# A minibinder for 26S proteasome non-ATPase regulatory subunit 9

Target sequence: MSDEEARQSGGSSQAGAVTVSDVQELMRRKEEIEAQIKANYDVLESQKSIGMNEPLVDCEGYPRSDVDLYQVRTARHNIICLQNDHKAVMKQVEEALHQLHARDKEKQARDMAEAHKEAMNRKLDQSESQGPPQAFAKVNSISPGSPASIAGLQVDDEIVEFGSVNTQNFQSLHNIGSVVQHSEGKPLNVTVIRSGEKHQLRLVPTRWAGKGLLGCNIIPLQR

Starting binder: STDEMIIRKKREKRAVESTMEYVRELLRNTDDKSLKRLFRRRMKKLERRLRELEAAIDELTMDF

Predicted starting complex, target first:
Amino acid sequence: MSDEEARQSGGSSQAGAVTVSDVQELMRRKEEIEAQIKANYDVLESQKSIGMNEPLVDCEGYPRSDVDLYQVRTARHNIICLQNDHKAVMKQVEEALHQLHARDKEKQARDMAEAHKEAMNRKLDQSESQGPPQAFAKVNSISPGSPASIAGLQVDDEIVEFGSVNTQNFQSLHNIGSVVQHSEGKPLNVTVIRSGEKHQLRLVPTRWAGKGLLGCNIIPLQR
Amino acid sequence: STDEMIIRKKREKRAVESTMEYVRELLRNTDDKSLKRLFRRRMKKLERRLRELEAAIDELTMDF
Repeated sequence: MSDEEARQSGGSSQAGAVTVSDVQELMRRKEEIEAQIKANYDVLESQKSIGMNEPLVDCEGYPRSDVDLYQVRTARHNIICLQNDHKAVMKQVEEALHQLHARDKEKQARDMAEAHKEAMNRKLDQSESQGPPQAFAKVNSISPGSPASIAGLQVDDEIVEFGSVNTQNFQSLHNIGSVVQHSEGKPLNVTVIRSGEKHQLRLVPTRWAGKGLLGCNIIPLQR
Repeated sequence: STDEMIIRKKREKRAVESTMEYVRELLRNTDDKSLKRLFRRRMKKLERRLRELEAAIDELTMDF
């Protein structure tokens, strides 16, 4: 999946957004610079393999006659400039990678703010007609094939009742752990809010191929 | 709040994973040794950050 597809389908209008193609262009520019450096070193090689620092005068102080001084001076100058350009391109590649990361962080923040706003609007509509119970925990993840999965628990379910644990007596996730341990092989009534609607589920804590008795991860909800 | 902290860390985790995928693509598309070294160094930093985020999220949650 390419950044070009995301830009076209998402309709992003932000100018200067960095893409993977921008990094690839910098990589191509690096190759061009390296080729030019090589070409200028080839010029020095053709001039008796003179280095960057060899004197351009003979032992009596006269200009050397065994090399083309103009070509040597020009090649030396070009190499210095191109080496600086090479350093700049490598820095630009690194900065472009940081900008790609920053772009994705901003996108994730926007998507999260939009989802939160929609969830708040649904809760406001419901509170006008009835008083919903407060959730004390939320499902963070569910393992495939687990007792929690089989019972129909889903990620982002907000728990309002878990066996004998409710909003009034919940103190910590250990309350849920205790209920689970004491209910191995016995059905637990679990009530969740999912998409603004109540769902009652029956969970049976059971040993299974994975860890724990339910196969889910739960987080507490606090203000 | 704990919930806000978890959401923020999960958001950063997704961004890190997305960037890691871009760096993998760039690595596949070059044979240049200096660029590979730069991209691998970046990948190593991203992998470290991913582990830190996963550990921080685990500290704020509980398995059952």

Every structure and binding outcome here is a computed prediction, not a measurement.

## Helix 2 and the chain ends

Problem. In the starting binder, our baseline, I6 touches target I219, L35 touches target M27, K30 and M90, and L38 touches target M90 and V93. What do the replacements I6→V, L35→A and L38→F do together?

Solution. Predicted affinity falls sharply, and no reliable complex emerges. Lost hydrophobic packing or crowding by phenylalanine could be responsible.

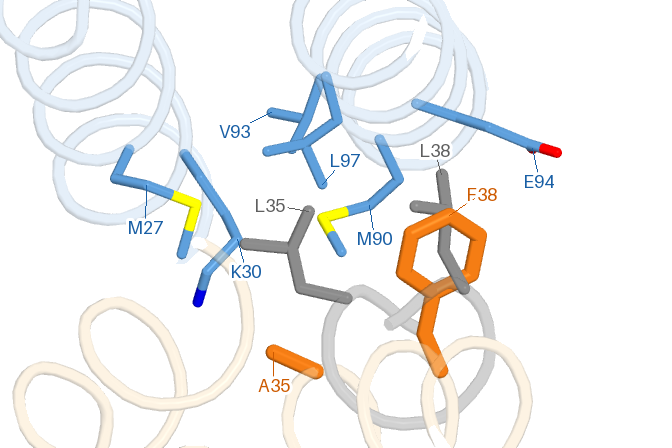
L38→F and L35→A (old side chains gray, new orange) beside target M27, K30, M90 and V93 (blue). Dashes in these pictures mark polar contacts in a single prediction; some don't hold up in repeat predictions, and the text doesn't count them.

Problem. Binder S1 grazes target Q222 and R223, while L35 rests against target M27, K30 and M90. What follows from S1→T with L35→P?

Solution. Predicted affinity decreases greatly, leaving the binder's placement uncertain. Proline lacks a backbone NH and may distort helix 2, besides removing leucine's packing.

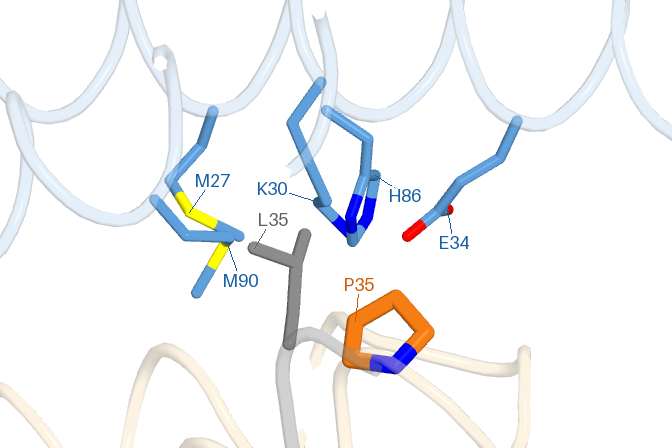
L35→P near target M27, K30 and M90.

Problem. Binder R14 hydrogen-bonds to target Q108; T61 hydrogen-bonds to target N217 and touches I219. How does a mutant with R14→K and T61→Q fare?

Solution. Predicted affinity holds about steady, so the baseline stays. K14 touches target Q108 without the hydrogen bond. Q61 still touches target I219 but bonds to target N140, which binder K10 releases. These particular bonds seem dispensable or interchangeable.

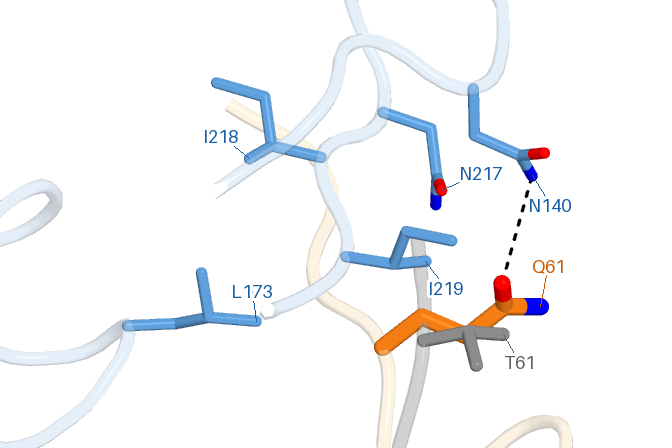
T61→Q near target N140, N217 and I219, with the old binder overlaid on the new pose.

Problem. Binder F39 lies against target M27, V93 and L97, L60 brushes target I219 and P220, and D63 hydrogen-bonds to target N217. What about F39→V, L60→F and D63→Y?

Solution. There is a large fall in predicted affinity, with no dependable binding arrangement. Valine may leave a hydrophobic gap, though either new ring could also interfere.

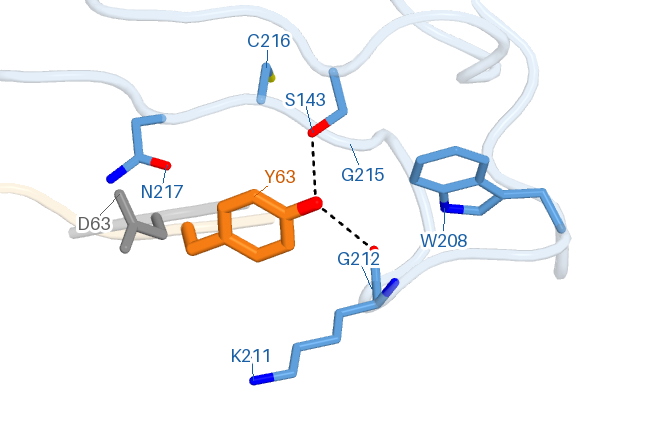
D63→Y near target G215, C216 and N217.

Problem. Binder A15 touches target D104 and K105, and L38 touches target M90 and V93. M62 contacts target L173 and H174, with backbone hydrogen bonds to N217 and I218. What do A15→Q, L38→F and M62→P bring?

Solution. Predicted affinity falls steeply. No convincing complex is available to inspect; added bulk at binder position 15 or 38 is one possible cause.

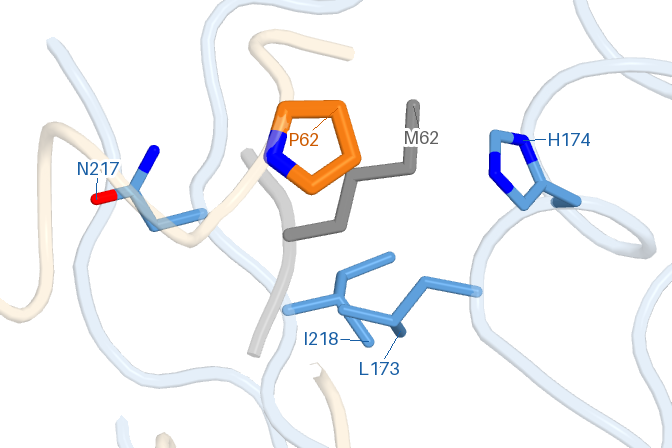
M62→P beside target L173, H174, N217 and I218.

## The connecting loop and its neighbors

Problem. Binder D32 forms a salt bridge with target K30 but sits near the like charge of target E34. M62 lies against target L173 and H174. Where do D32→N and M62→R lead?

Solution. Predicted affinity decreases greatly, and the binder finds no clear position. Losing the salt bridge may hurt, as may placing a charge beside target L173.

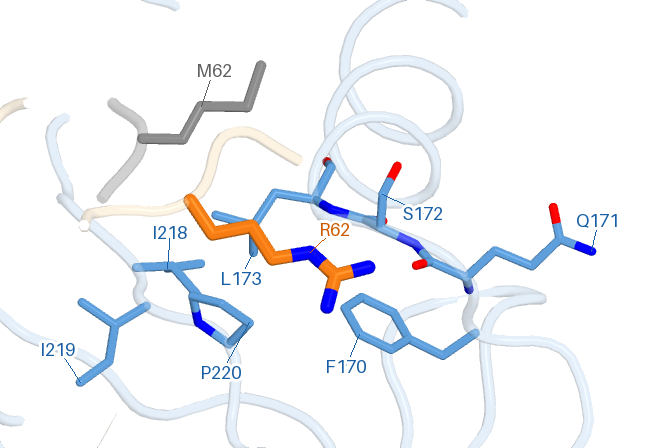
M62→R near target L173 and I218, with the mutant overlaid on the earlier pose.

Problem. Binder R11 runs along target Q108, A109 and M112, S18 hydrogen-bonds to target D104, and D32 pairs with target K30. What happens with R11→E, S18→E and D32→S?

Solution. The mutant's predicted affinity falls far below the baseline's. Its contacts are uncertain, but E18 could repel target D104, and S32 cannot form a salt bridge.

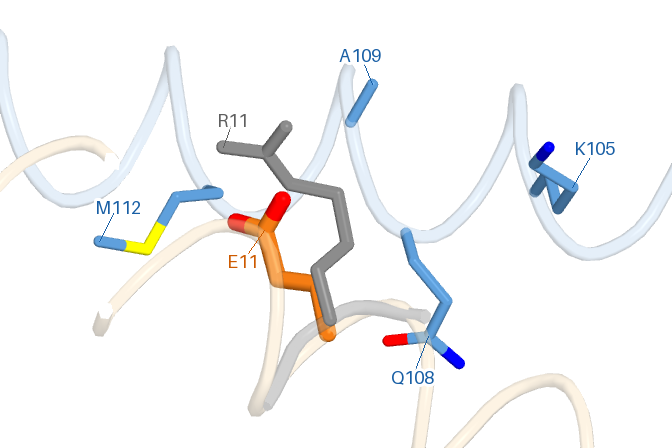
R11→E near target K105, Q108, A109 and M112, with the mutant overlaid on the earlier pose.

Problem. Binder L38 meets target M90 and V93. Does L38→M alone matter?

Solution. Predicted affinity is essentially unchanged, and leucine stays. Methionine keeps those partners and reaches target E94, suggesting that a flexible hydrophobic side chain serves equally well.

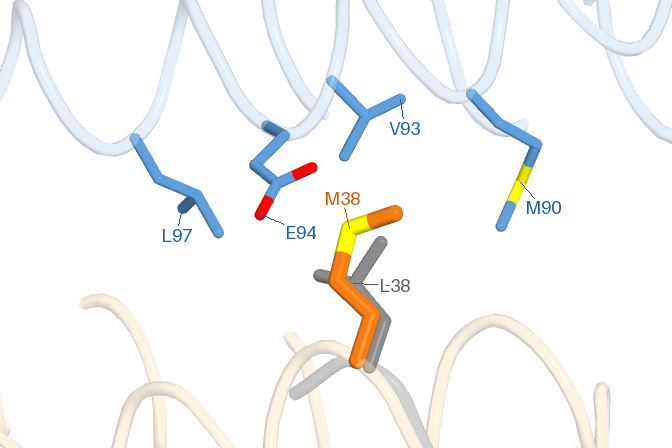
L38→M beside target M90, V93, E94 and L97.

Problem. Binder E25 skims target V20 and Q24, while L35 nestles among target M27, K30 and M90. What comes of E25→F with L35→V?

Solution. Predicted affinity falls heavily, without a trustworthy complex. Valine is shorter than leucine and less suited to helices, which may matter, although F25 could contribute.

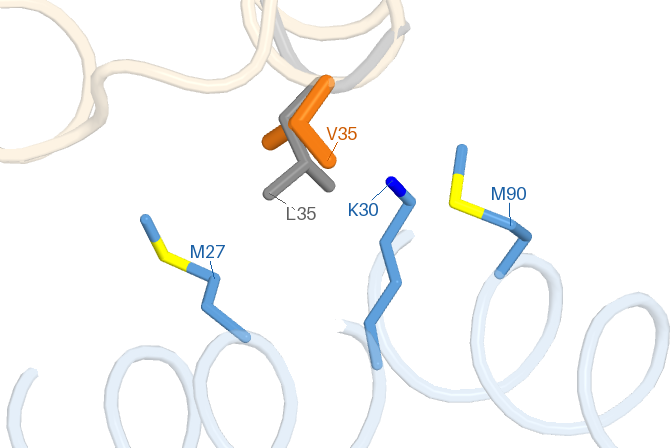
L35→V near target M27, K30 and M90, with the mutant overlaid on the earlier pose.

## The C-terminal region

Problem. Binder F64 sits among target L173, I176, G177, L214 and I218, with backbone hydrogen bonds to G215 and C216. What does F64→L do?

Solution. Predicted affinity hardly moves, so phenylalanine remains. Leucine keeps the backbone bonds, adds another to target L214, and trades target L173 and G177 for F162, V180 and C216. Aromaticity appears optional here.

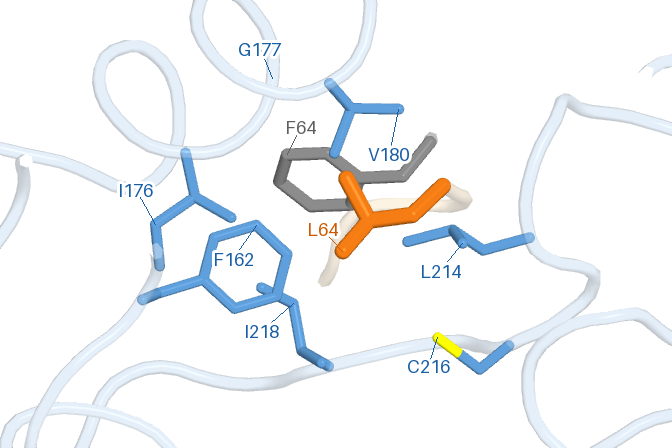
F64→L among target F162, I176, V180, L214 and I218.

Problem. Binder I57, in helix 2, has no consistent target partner. What is the effect of I57→T?

Solution. Predicted affinity stays about level, and the baseline stands. Threonine also makes no lasting contact, which probably explains the indifference.

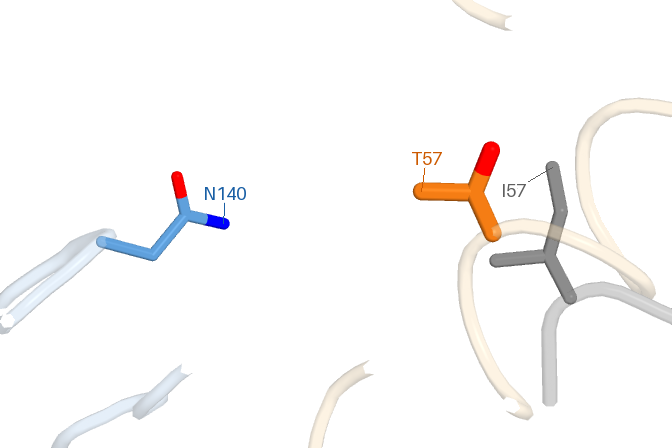
I57→T with target N140.

## The middle of the helical face

Problem. Binder Y22 touches target V20, L100 and D104 and hydrogen-bonds to R103. How does Y22→H compare?

Solution. Predicted affinity rises greatly, and this mutant becomes the baseline. H22 retains the contacts with target V20, L100 and R103. Binder T19 gains hydrogen bonds to target D104, and binder F39 reaches target V23. The smaller ring may let both helices settle more snugly.

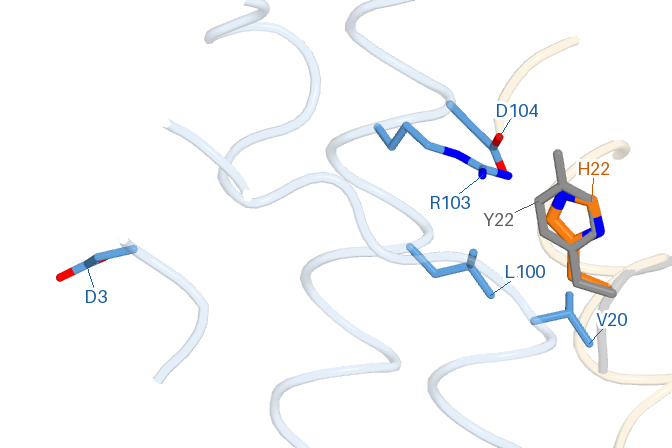
Y22→H beside target V20, L100, R103 and D104.

Problem. Binder I7 touches target M112, and F39 now spans target V23, M27, V93 and L97. What results from I7→H with F39→A?

Solution. Predicted affinity decreases. H7 only grazes target M112, A39 scarcely reaches target L97, and hydrogen bonds to target H101 and K30 disappear. Emptying the phenylalanine's site is a likely cause, though H7 may share the blame.

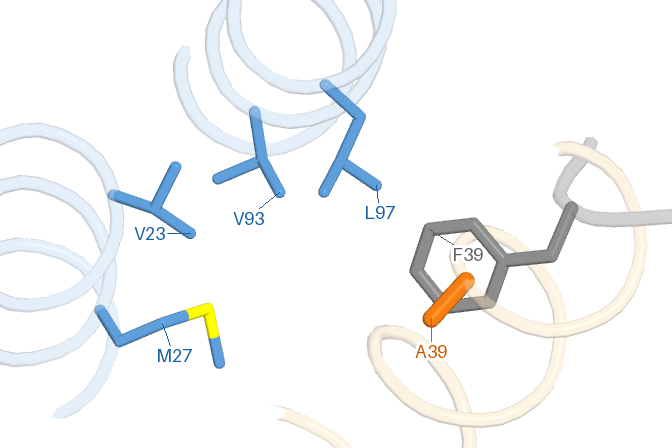
F39→A beside target V23, M27, V93 and L97.

Problem. Binder D32 pairs with target K30, and L35 contacts target M27, K30, M90 and V93. With H22 present, what do D32→S and L35→V do?

Solution. A steep decrease in predicted affinity follows, with no reliable placement. Every mutant altering D32 or L35 fares this way, suggesting that this region anchors the binder, although neither position is tested alone.

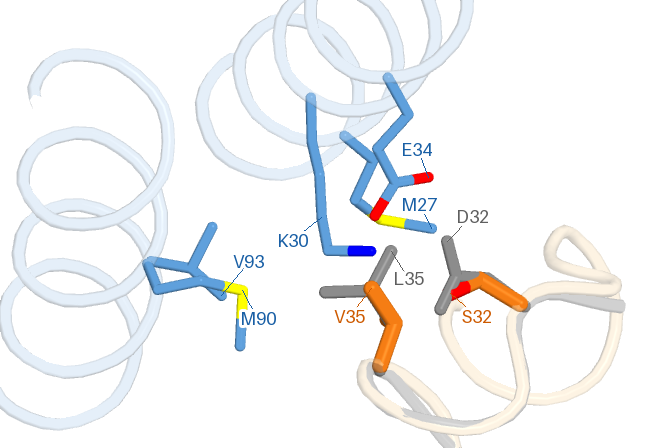
L35→V and D32→S near target M27, K30, E34 and M90, with the mutant overlaid on the earlier pose.

## Helix 1 and the tail

Problem. Binder K10 hydrogen-bonds to target N140, and R11 lies along target Q108, A109 and M112. What about K10→V with R11→N?

Solution. Predicted affinity increases, and both replacements enter the baseline. V10 meets target I219, while N11 keeps only target M112. Binder D3, I6 and I7 gain contact with target P220, though D3 loses its salt bridge to target K138. Hydrophobic packing on this strand plausibly outweighs the lost polar contacts.

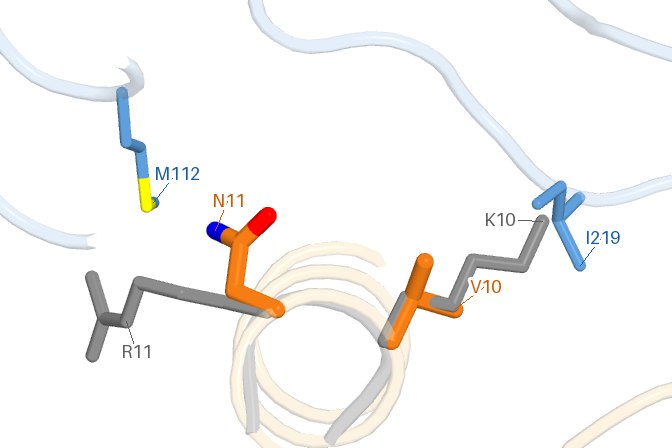
R11→N and K10→V near target M112 and I219, with the old binder overlaid on the new pose.

Problem. Binder N11 touches target M112, N29 brushes target Q24 and M27, and M62 now rests on target H174. What follows from N11→R, N29→S and M62→P?

Solution. Predicted affinity rises, making this mutant the baseline. The restored R11 regains target Q108 and A109, S29 remains peripheral, and P62 meets target L173, as do binder D3 and F64. The added packing may explain the rise, but no replacement can claim it alone. Proline is tolerated here, so its earlier failure may reflect the accompanying A15→Q and L38→F, or the different baseline.

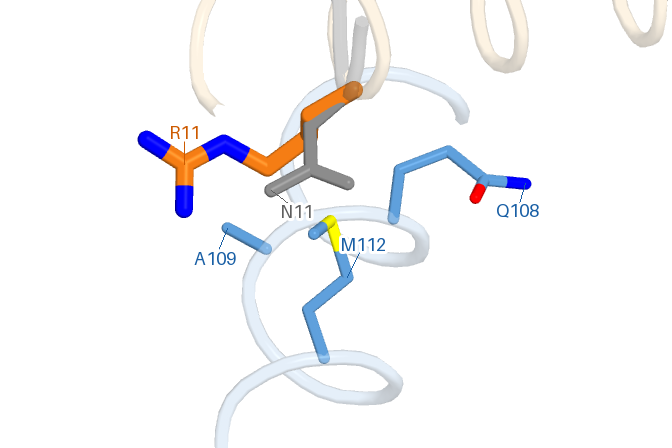
N11→R beside target Q108, A109 and M112.

## The whole interface

The best design carries K10→V, Y22→H, N29→S and M62→P, and its predicted affinity is far above the starting binder's.

Best design: STDEMIIRKVREKRAVESTMEHVRELLRSTDDKSLKRLFRRRMKKLERRLRELEAAIDELTPDF

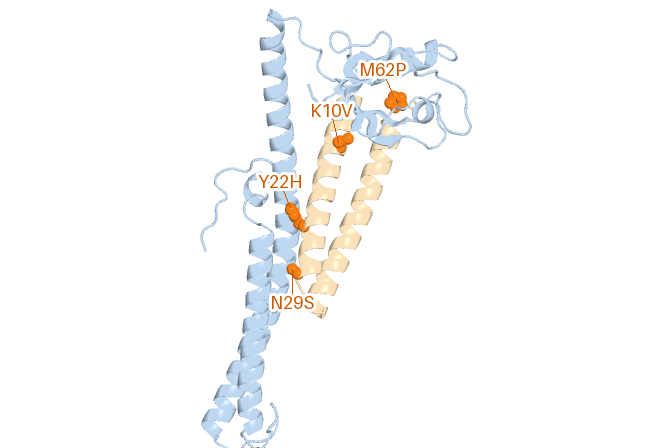
The final complex, with the target pale blue, the binder pale orange and side chains differing from the start as orange spheres.

What does this target want? On its helical surface around M27, M90, V93 and L97, the predictions favor substantial hydrophobic side chains: binder L35, F39, and leucine or methionine at 38, with D32 nearby to pair with target K30. Histidine at binder position 22, facing target R103 and D104, has the clearest support, since its benefit appears in isolation.

Evidence from combined replacements favors binder V10 against target I219 and is compatible with R11 along target Q108 to M112 and P62 against target L173. Binder position 64 accepts phenylalanine or leucine, with its backbone bonded to the target.

The predictions discourage shrinking binder L35 or F39, putting proline at 35, neutralizing D32 or placing phenylalanine at 38, though each warning comes from mutants with several replacements.